# A nanobody against a Frankia acyl carrier protein

The target was an acyl carrier protein from Frankia, or possibly one domain of it, a member of a family of small helical proteins that ferry acyl chains between enzymes.

Target sequence: MNTVDDLMTIIRDEIGLPVTSADAQLPLTDVVGWDSVHLLALCVILERETAQPISLPEVLEASTLQEIFDVAVGAERA

Starting nanobody, 118 residues: QVQLQESGGGLVQAGGSLRLSCAGSGRTDGIETMAWFRQAPGKEREFVSSIRMSDGLAVYRDSVKGRFTIARDNAANAVYLQMNSLKPEDTAVYYCAALAGPTDDVYWGQGTQVTVSS

Predicted complex (target, then binder):
């Protein structure tokens, strides 16, 4: 996974929310249809995509999709 | 603590329908969202659908949109998944999940097998 656009494609396909890169900086509470159960689904997906454990506490504290992307990219580099 | 019990799984031919049920018991007053996940043999558990219990806002993975419908019953602390136009690729164990409270505790059911034959 290289860009935030890749994350948006995953969310559209595997979770079903109609997000685009324009939503990356929105507070998650402003992303249409977003719910914390989708973080659970996304953590499973991101562990698959990065081949690294994803820190659920860091993901739970994220306020935007960009921050979730940054957690995932940070795990790959660590 | 919450216990979840799924039911309604079974064997059905392609094109057929099944209705899954999930009932919550125990300390259910804090459940915010209920969801369905599924896991096919040799695959990772994947999101299928969720519903927010306060207002009924439903979300579906793209591959089931238009075929599956999630519904809630707040009085029973239950959710249902109506699965229509079933395909062999829908074959999986279906798990109910509930997200509860400010601690974001996640509760899982035991799973119910759905098998779609061609």
């Amino acid at each position: 996974m290289n860009t935030v656009d890749d994350l948006m494609t995953i969310i559209r396909d595997e979770i079903g929310l109609p997000v685009t890169s324009a939503d990356a900086q929105l507070p998650l509470t402003d992303v249409v249809g977003w719910d914390s159960v989708h973080l659970l689904a996304l953590c499973v997906i991101l562990e698959r995509e990065t081949a690294q454990p994803i820190s659920l506490p860091e993901v739970l504290e994220a306020s935007t999709l960009q921050e979730i992307f940054d957690v995932a990219v940070g795990a790959e580099r660590a | 603590q919450v216990q979840l019990q799924e039911s309604g799984g079974g064997l059905v031919q392609a094109g057929g329908s099944l209705r899954l049920s999930c009932a919550g018991s125990g300390r259910t007053d804090g459940i915010e969202t209920m969801a369905w996940f599924r896991q096919a043999p040799g695959k990772e558990r994947e999101f299928v659908s969720s519903i927010r219990m306060s207002d009924g806002l439903a979300v579906y993975r793209d591959s089931v949109k238009g075929r599956f419908t999630i519904a809630r019953d707040n009085a029973a602390n239950a959710v249902y998944l109506q699965m229509n136009s079933l395909k062999p690729e829908d074959t999986a164990v279906y798990y109910c999940a509930a997200l509860a409270g400010p601690t974001d505790d996640v509760y899982w059911g035991q799973g119910t097998q759905v098998t779609v034959s061609s």

Numbering runs sequentially along each chain, with no antibody scheme. The target's site centered on a loop ending at D35 and the helix that follows, bearing S36, V37, H38, L40, A41 and V44. A second patch spanned D13 to L17. The nanobody met this surface with both its CDR loops and its framework.

All structures and binding outcomes here came from computational prediction, and none was measured. Each candidate was built from the incumbent, the best design up to that point, and compared with it.

## CDR2 and its neighbors

The first candidate carried R52T, replacing a CDR2 arginine that only grazed the target's W34 and D35. Predicted binding was weaker, and the substitution was dropped. No reliable pose emerged. Arginine may have offered a useful positive charge near the acidic D35, even without close contact.

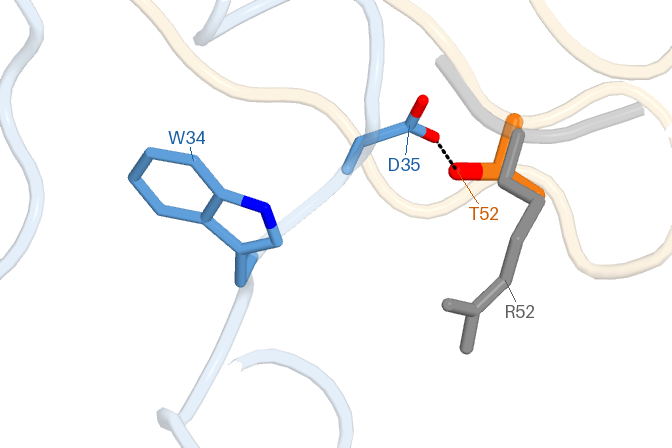
R52T beside the target's W34 and D35, with the old side chain gray, the new one orange and target residues blue. Each close-up shows one of several predicted models, with close polar atoms joined by dashes; the discussion ignores those that don't recur across predictions.

A35Y+R52H changed the same arginine along with a CDR1 alanine that lightly touched the target's V37. The calculation strongly disfavored the pair and could not place the binder with confidence. Tyrosine may have crowded V37, while histidine, mostly neutral, would have been a poor stand-in for arginine's charge.

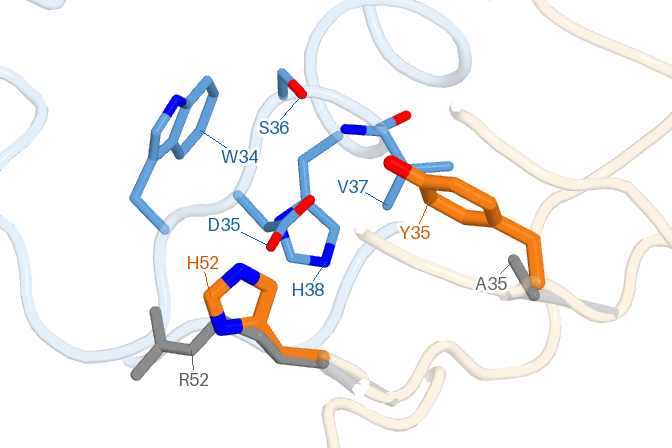
A35Y+R52H laid onto the earlier design's pose, with target residues W34 through H38.

In L57R+L99F, the binder lost two leucines, one in CDR2 that brushed the target's G33 and one in CDR3 that rested on its S36. Predicted affinity decreased sharply, and the starting design remained the incumbent. With two changes and no dependable pose, the cause was unresolved, although a large aromatic ring seemed an awkward neighbor for a small, polar serine.

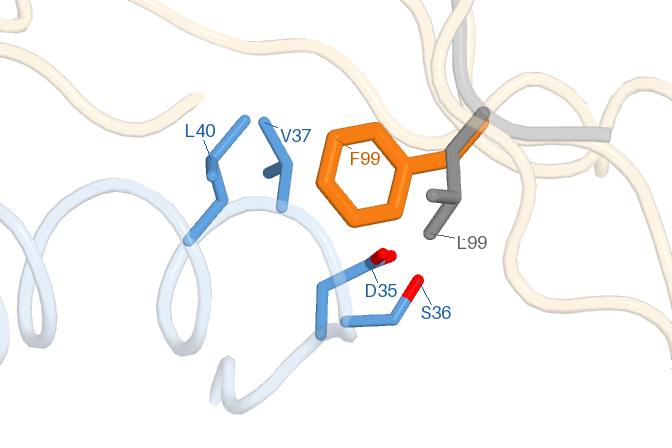
L99F near the target's D35, S36, V37 and L40.

## The start of the target helix

L99N, on its own, replaced the binder leucine lying against the target's S36. The modelled interaction became much stronger, and this candidate became the incumbent. Asparagine hydrogen-bonded to the target's D35 and S36 and packed against D35. A short amide probably satisfied polar groups that leucine could only cover.

The gain came despite mixed changes elsewhere. The binder's E32 approached the like-charged D35, its K65 lost a hydrogen bond to the target's G16 backbone, and its V59 exchanged the target's I15 and H38 for G16.

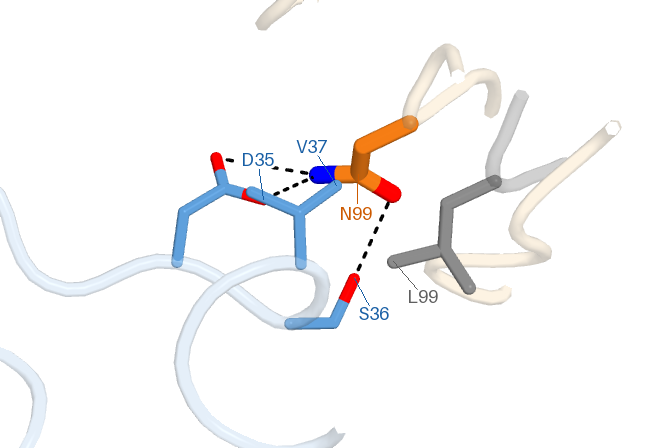
L99N with the target's D35, S36 and V37.

T33H+N99V altered two binder residues that hydrogen-bonded to the target's D35, one from CDR1 and one from CDR3. This candidate was far inferior by the score and had no trustworthy pose. Valine has no side-chain hydrogen-bond donor, and histidine reaches differently from threonine, so D35 may have lost both partners at once.

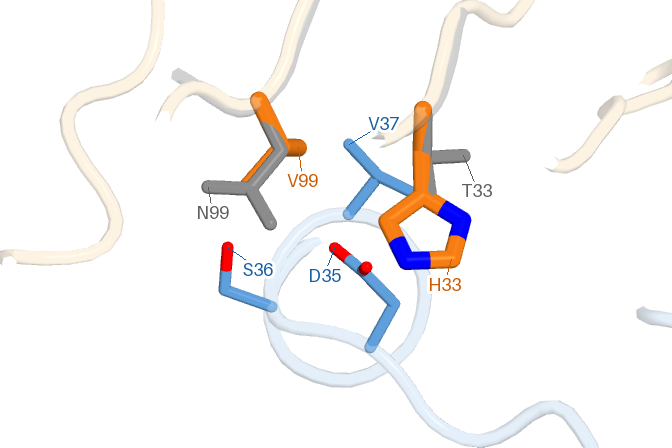
T33H+N99V laid onto the earlier design's pose, near the target's D35, S36 and V37.

T33V+S50R replaced two binder hydroxyls, that of T33 bonded to the target's D35 and that of S50 bonded to its H38. Predicted binding was much weaker, with no convincing placement. Valine keeps threonine's shape without its hydroxyl, and arginine may have been too long for the serine's space. Either could have accounted for the loss.

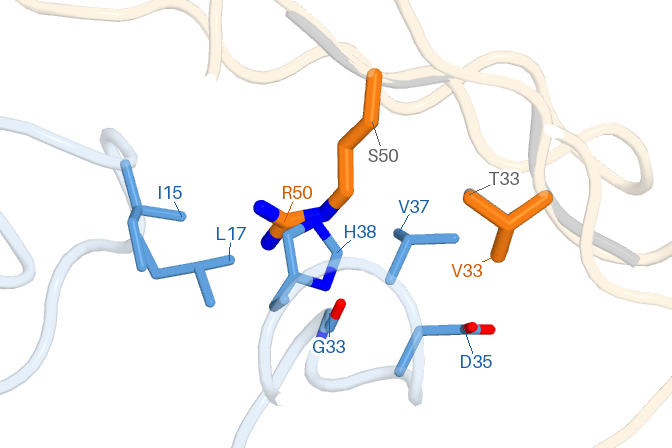
S50R+T33V laid onto the earlier design's pose, with target residues including D35, V37 and H38.

V106N put an amide in place of a CDR3 valine, which in the incumbent nestled against the target's S36, V37 and L40. The modelled interaction weakened greatly, and valine stayed. Asparagine kept only the L40 contact. Hydrogen bonds from the binder's N99 to the target's D35, and from the binder's D104 backbone to S36, also disappeared. Although it had suited position 99, an amide apparently fitted this more hydrophobic spot poorly.

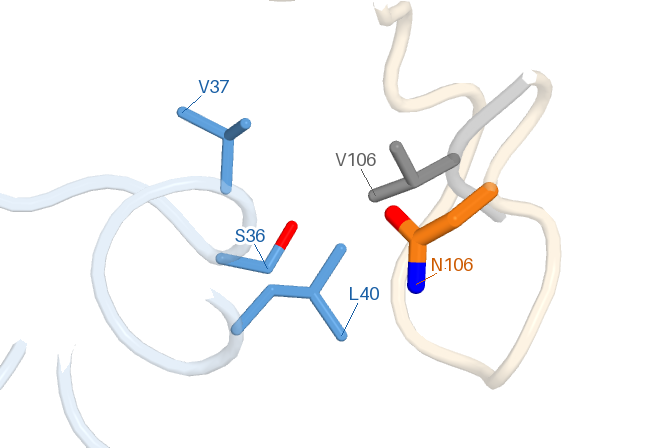
V106N beside the target's S36, V37 and L40.

N99T+T103H combined two CDR3 substitutions. The asparagine had bonded to the target's D35 and S36, whereas T103 had made no lasting contact. The calculation favored this candidate, and it became the incumbent, carrying both changes forward.

T99 packed against the target's D35, S36 and V37, without asparagine's hydrogen bonds, while H103 only skimmed T29 and S36. Nearby, the binder's G101 gained a backbone hydrogen bond to S36, its P102 settled on D35, and its A35 packed against V37. The loop seemed to fit the start of the helix more closely, though neither substitution could be credited alone.

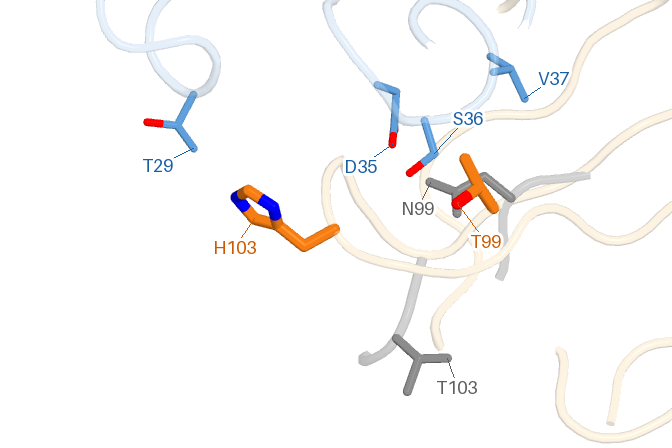
N99T+T103H with the target's T29, D35, S36 and V37.

## CDR3 and the flanking loops

T33Y+H103L exchanged the binder threonine bonded to the target's D35 and the histidine lying loosely near its T29 and S36. Predicted affinity fell steeply, and no credible pose was found. Tyrosine carries its hydroxyl much farther out than threonine and might have overshot D35, but the leucine could also have contributed.

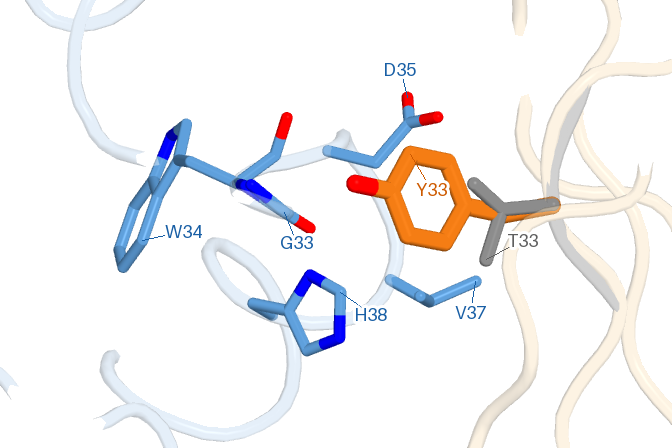
T33Y laid onto the earlier design's pose, with target residues including W34, D35 and V37.

V106L added one carbon to the binder side chain seated among the target's S36, V37 and L40. The candidate was markedly inferior by the score. Leucine touched only L40, which the binder's W108 now also reached. The binder's T99 and P102 came off D35, and its D104 backbone lost the bond to S36. Hydrophobicity alone was evidently insufficient, and valine's compact branching probably helped the loop sit close.

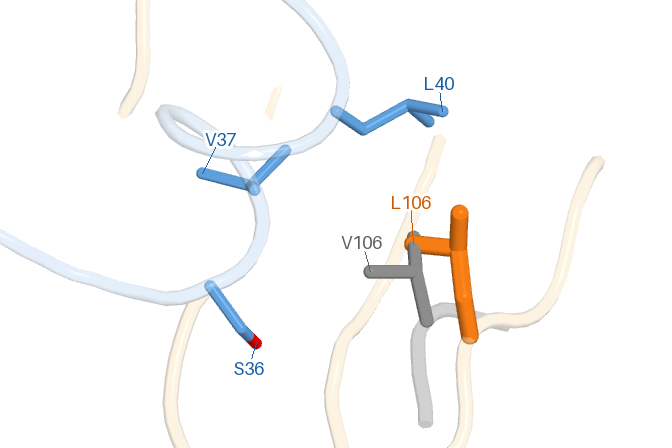
V106L near the target's S36, V37 and L40.

H103P placed proline at the CDR3 position that had made only glancing contact with the target's T29 and S36. The calculation disfavored it heavily, and histidine was retained. Proline packed against the target's S36, L39 and L60, and the binder's T99 gained a hydrogen bond to D35. However, T99 stopped packing on D35 and S36, and the binder's A35 left V37. Proline's constrained backbone may have bought peripheral contact at the expense of the central fit.

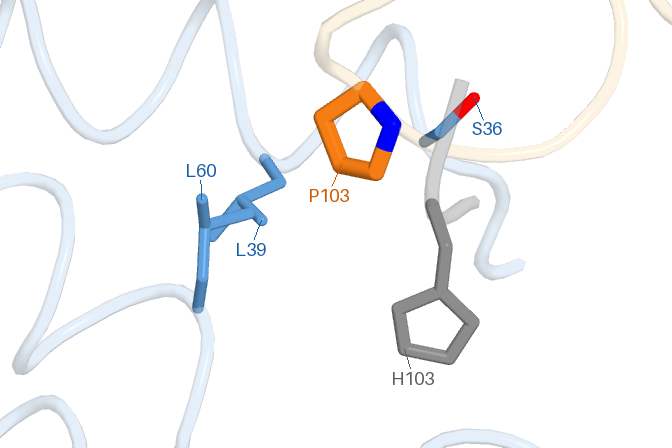
H103P with the old binder laid onto the new pose, showing the target's S36, L39 and L60.

S54G+T99L changed a CDR2 serine with no steady target contact and returned leucine to position 99, where threonine had touched the target's D35, S36 and V37. The modelled interaction became much weaker. G54 likewise made no steady contact, and L99 reached S36 and V37 but missed D35. The binder's T33 and L57 gained packing, while its A35, E44 and V59 lost some. Given the earlier result with L99N, leucine was the likelier cause, though glycine's flexibility could not be excluded.

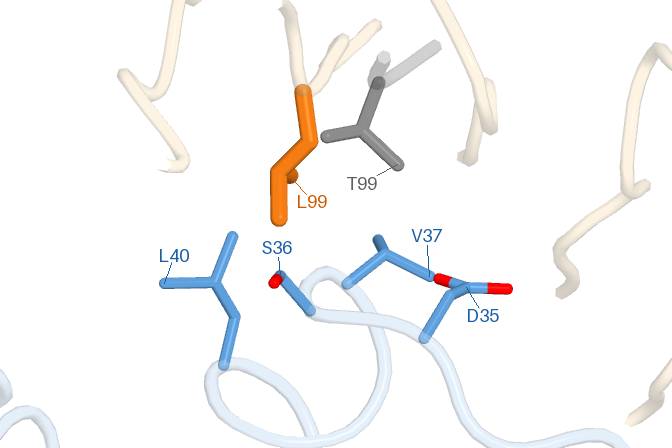
T99L beside the target's D35, S36, V37 and L40.

T99K brought a positive charge to the binder position packed against the target's D35, S36 and V37. Predicted binding was far weaker, and threonine stayed. The pose shifted, and lysine touched only S36, forming no salt bridge with D35. The binder's G101 lost its backbone bond to S36, and its P102 left D35. The side chain was probably too long for this space, whatever its charge might have offered.

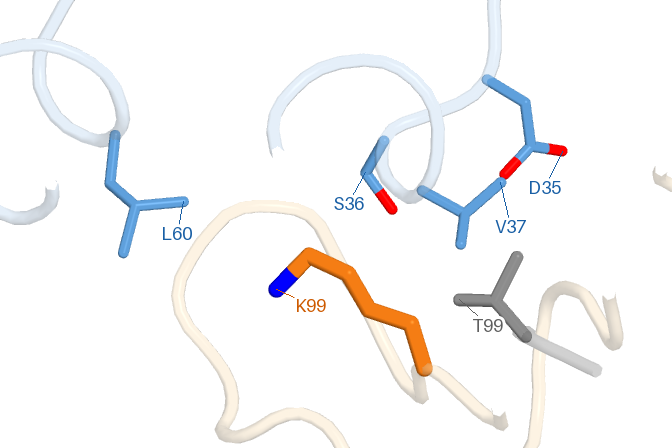
T99K with the target's D35, S36, V37 and L60.

T33R+A97L enlarged two binder residues, the threonine bonded to the target's D35 and an alanine at the fringe of its V37. The pair was far inferior by the score and gave no reliable pose. Arginine can pair with aspartate in principle, but either larger side chain may have obstructed the close approach of the two proteins.

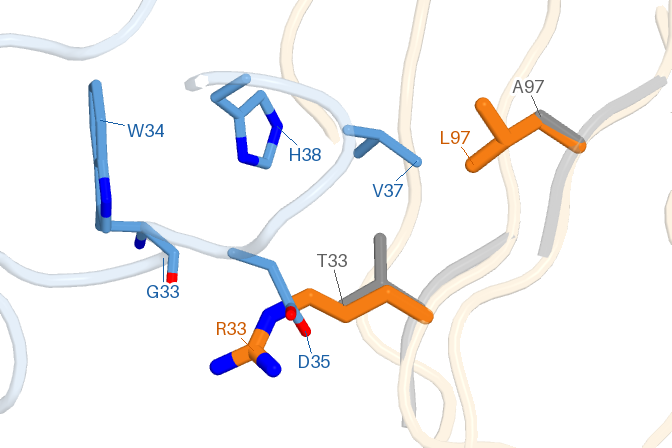
T33R+A97L laid onto the earlier design's pose, with target residues including D35, V37 and H38.

P102D replaced the CDR3 proline that lay against the target's D35 and hydrogen-bonded through its backbone to S36. Predicted affinity decreased substantially. Aspartate made no stable contact, and the backbone bonds from the binder's G101 and D104 to S36 vanished too, although its T99 gained a bond to D35. Repulsion from D35 and the loss of proline's rigidity were both plausible reasons for the loop's retreat.

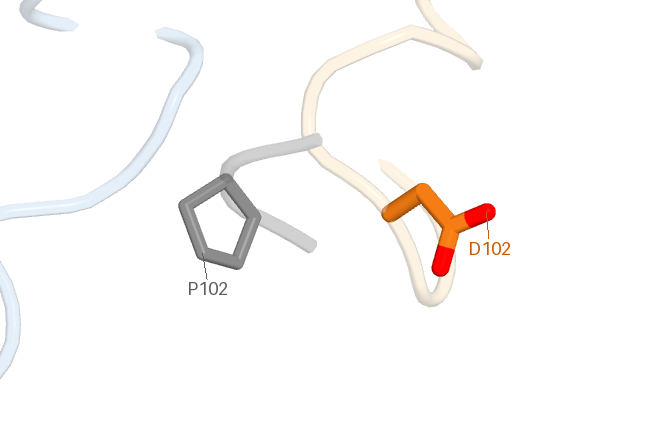
P102D with the old binder laid onto the new pose, where no target residue is close enough to be drawn.

V106T swapped a methyl for a hydroxyl on the binder valine contacting the target's S36, V37 and L40. The modelled interaction weakened considerably. Threonine scarcely reached L40, and the binder's T99 and P102 lost packing on D35, although T99 gained a hydrogen bond to S36. Because threonine nearly matches valine in shape, this result, together with those for asparagine and leucine, suggested a need for both compactness and a nonpolar surface.

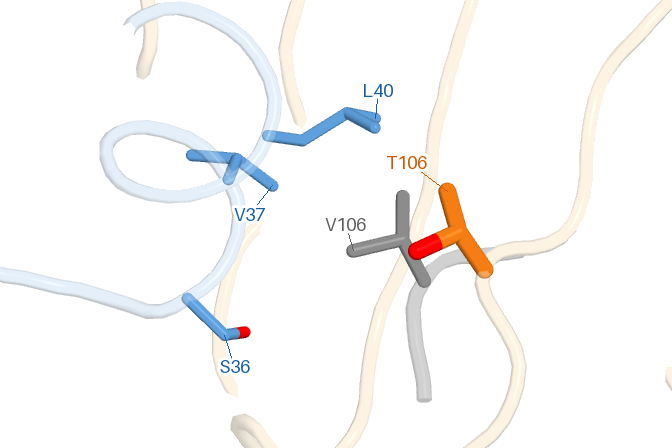
V106T beside the target's S36, V37 and L40.

T99L+G101T altered the binder threonine packed on the target's D35, S36 and V37, and the glycine whose backbone bonded to S36. The calculation strongly disfavored the combination and left its placement uncertain. Leucine at 99 was already suspect, and a branched residue at 101 may also have prevented a backbone turn that glycine allowed.

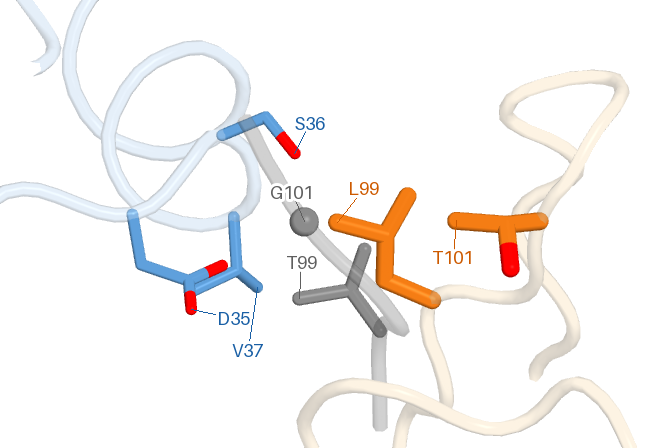
T99L+G101T near the target's D35, S36 and V37.

L57R was then tried alone, replacing the CDR2 leucine that lightly brushed the target's V32 and G33. Predicted binding was much weaker, and the incumbent was kept. Arginine packed against V32, and the contacts offered no clear explanation for the loss. The result did suggest that L99F need not have been solely responsible for the earlier pair's decline.

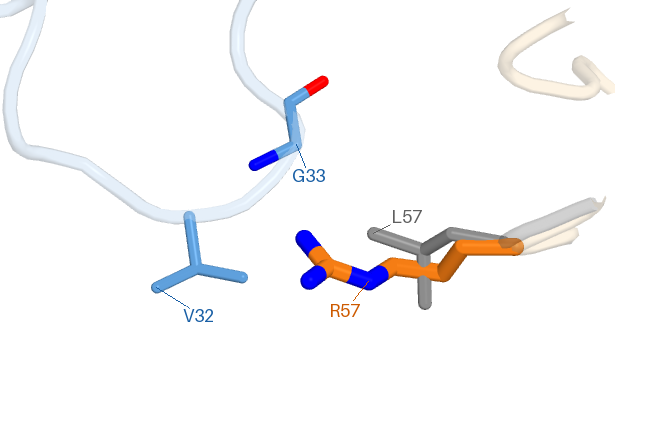
L57R beside the target's V32 and G33.

## The whole interface

The best design overall was the candidate produced by N99T+T103H, which differed from the start by L99T+T103H. It was far superior to the starting nanobody by the score, and its interface was predicted with confidence.

Final sequence: QVQLQESGGGLVQAGGSLRLSCAGSGRTDGIETMAWFRQAPGKEREFVSSIRMSDGLAVYRDSVKGRFTIARDNAANAVYLQMNSLKPEDTAVYYCAATAGPHDDVYWGQGTQVTVSS

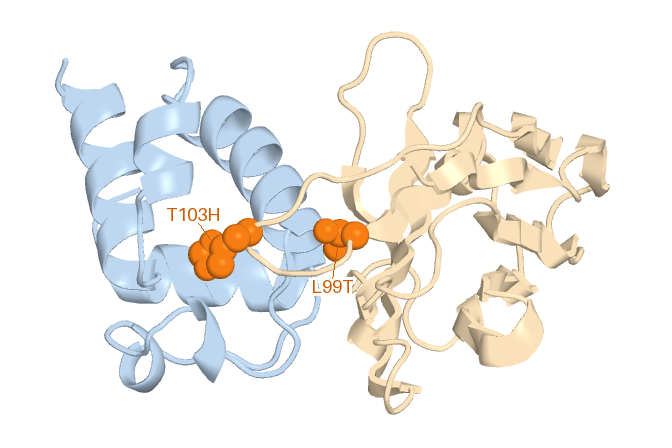
The final complex, with the target pale blue, the binder pale orange and side chains that differ from the start as orange spheres.

The predictions favored a binder fitted closely around the target's D35, S36 and V37. At binder position 99, that meant a small polar side chain, threonine or asparagine, in preference to leucine or lysine. Position 106 called for compact, nonpolar valine against V37 and L40. Between them, G101, P102 and D104 hydrogen-bonded to S36 through their backbones, with histidine at 103 preferred to proline.

The binder's T33 and S50 supplied short hydroxyl side chains to the target's D35 and H38. Every candidate that replaced T33 was strongly disfavored, though each carried a second substitution. R52 and L57 were also worth keeping despite their light contacts. In the framework, the binder's F37 and F47 covered the target's I15, V37, H38 and A41, while its R61 formed a salt bridge with E14 and its D62 a backbone bond with D13. These framework positions were never varied.

The calculations argued against bulky side chains at the center of the site, even positively charged ones, against an acidic residue at binder position 102, and against new peripheral contacts that loosened CDR3's hold on the start of the target helix.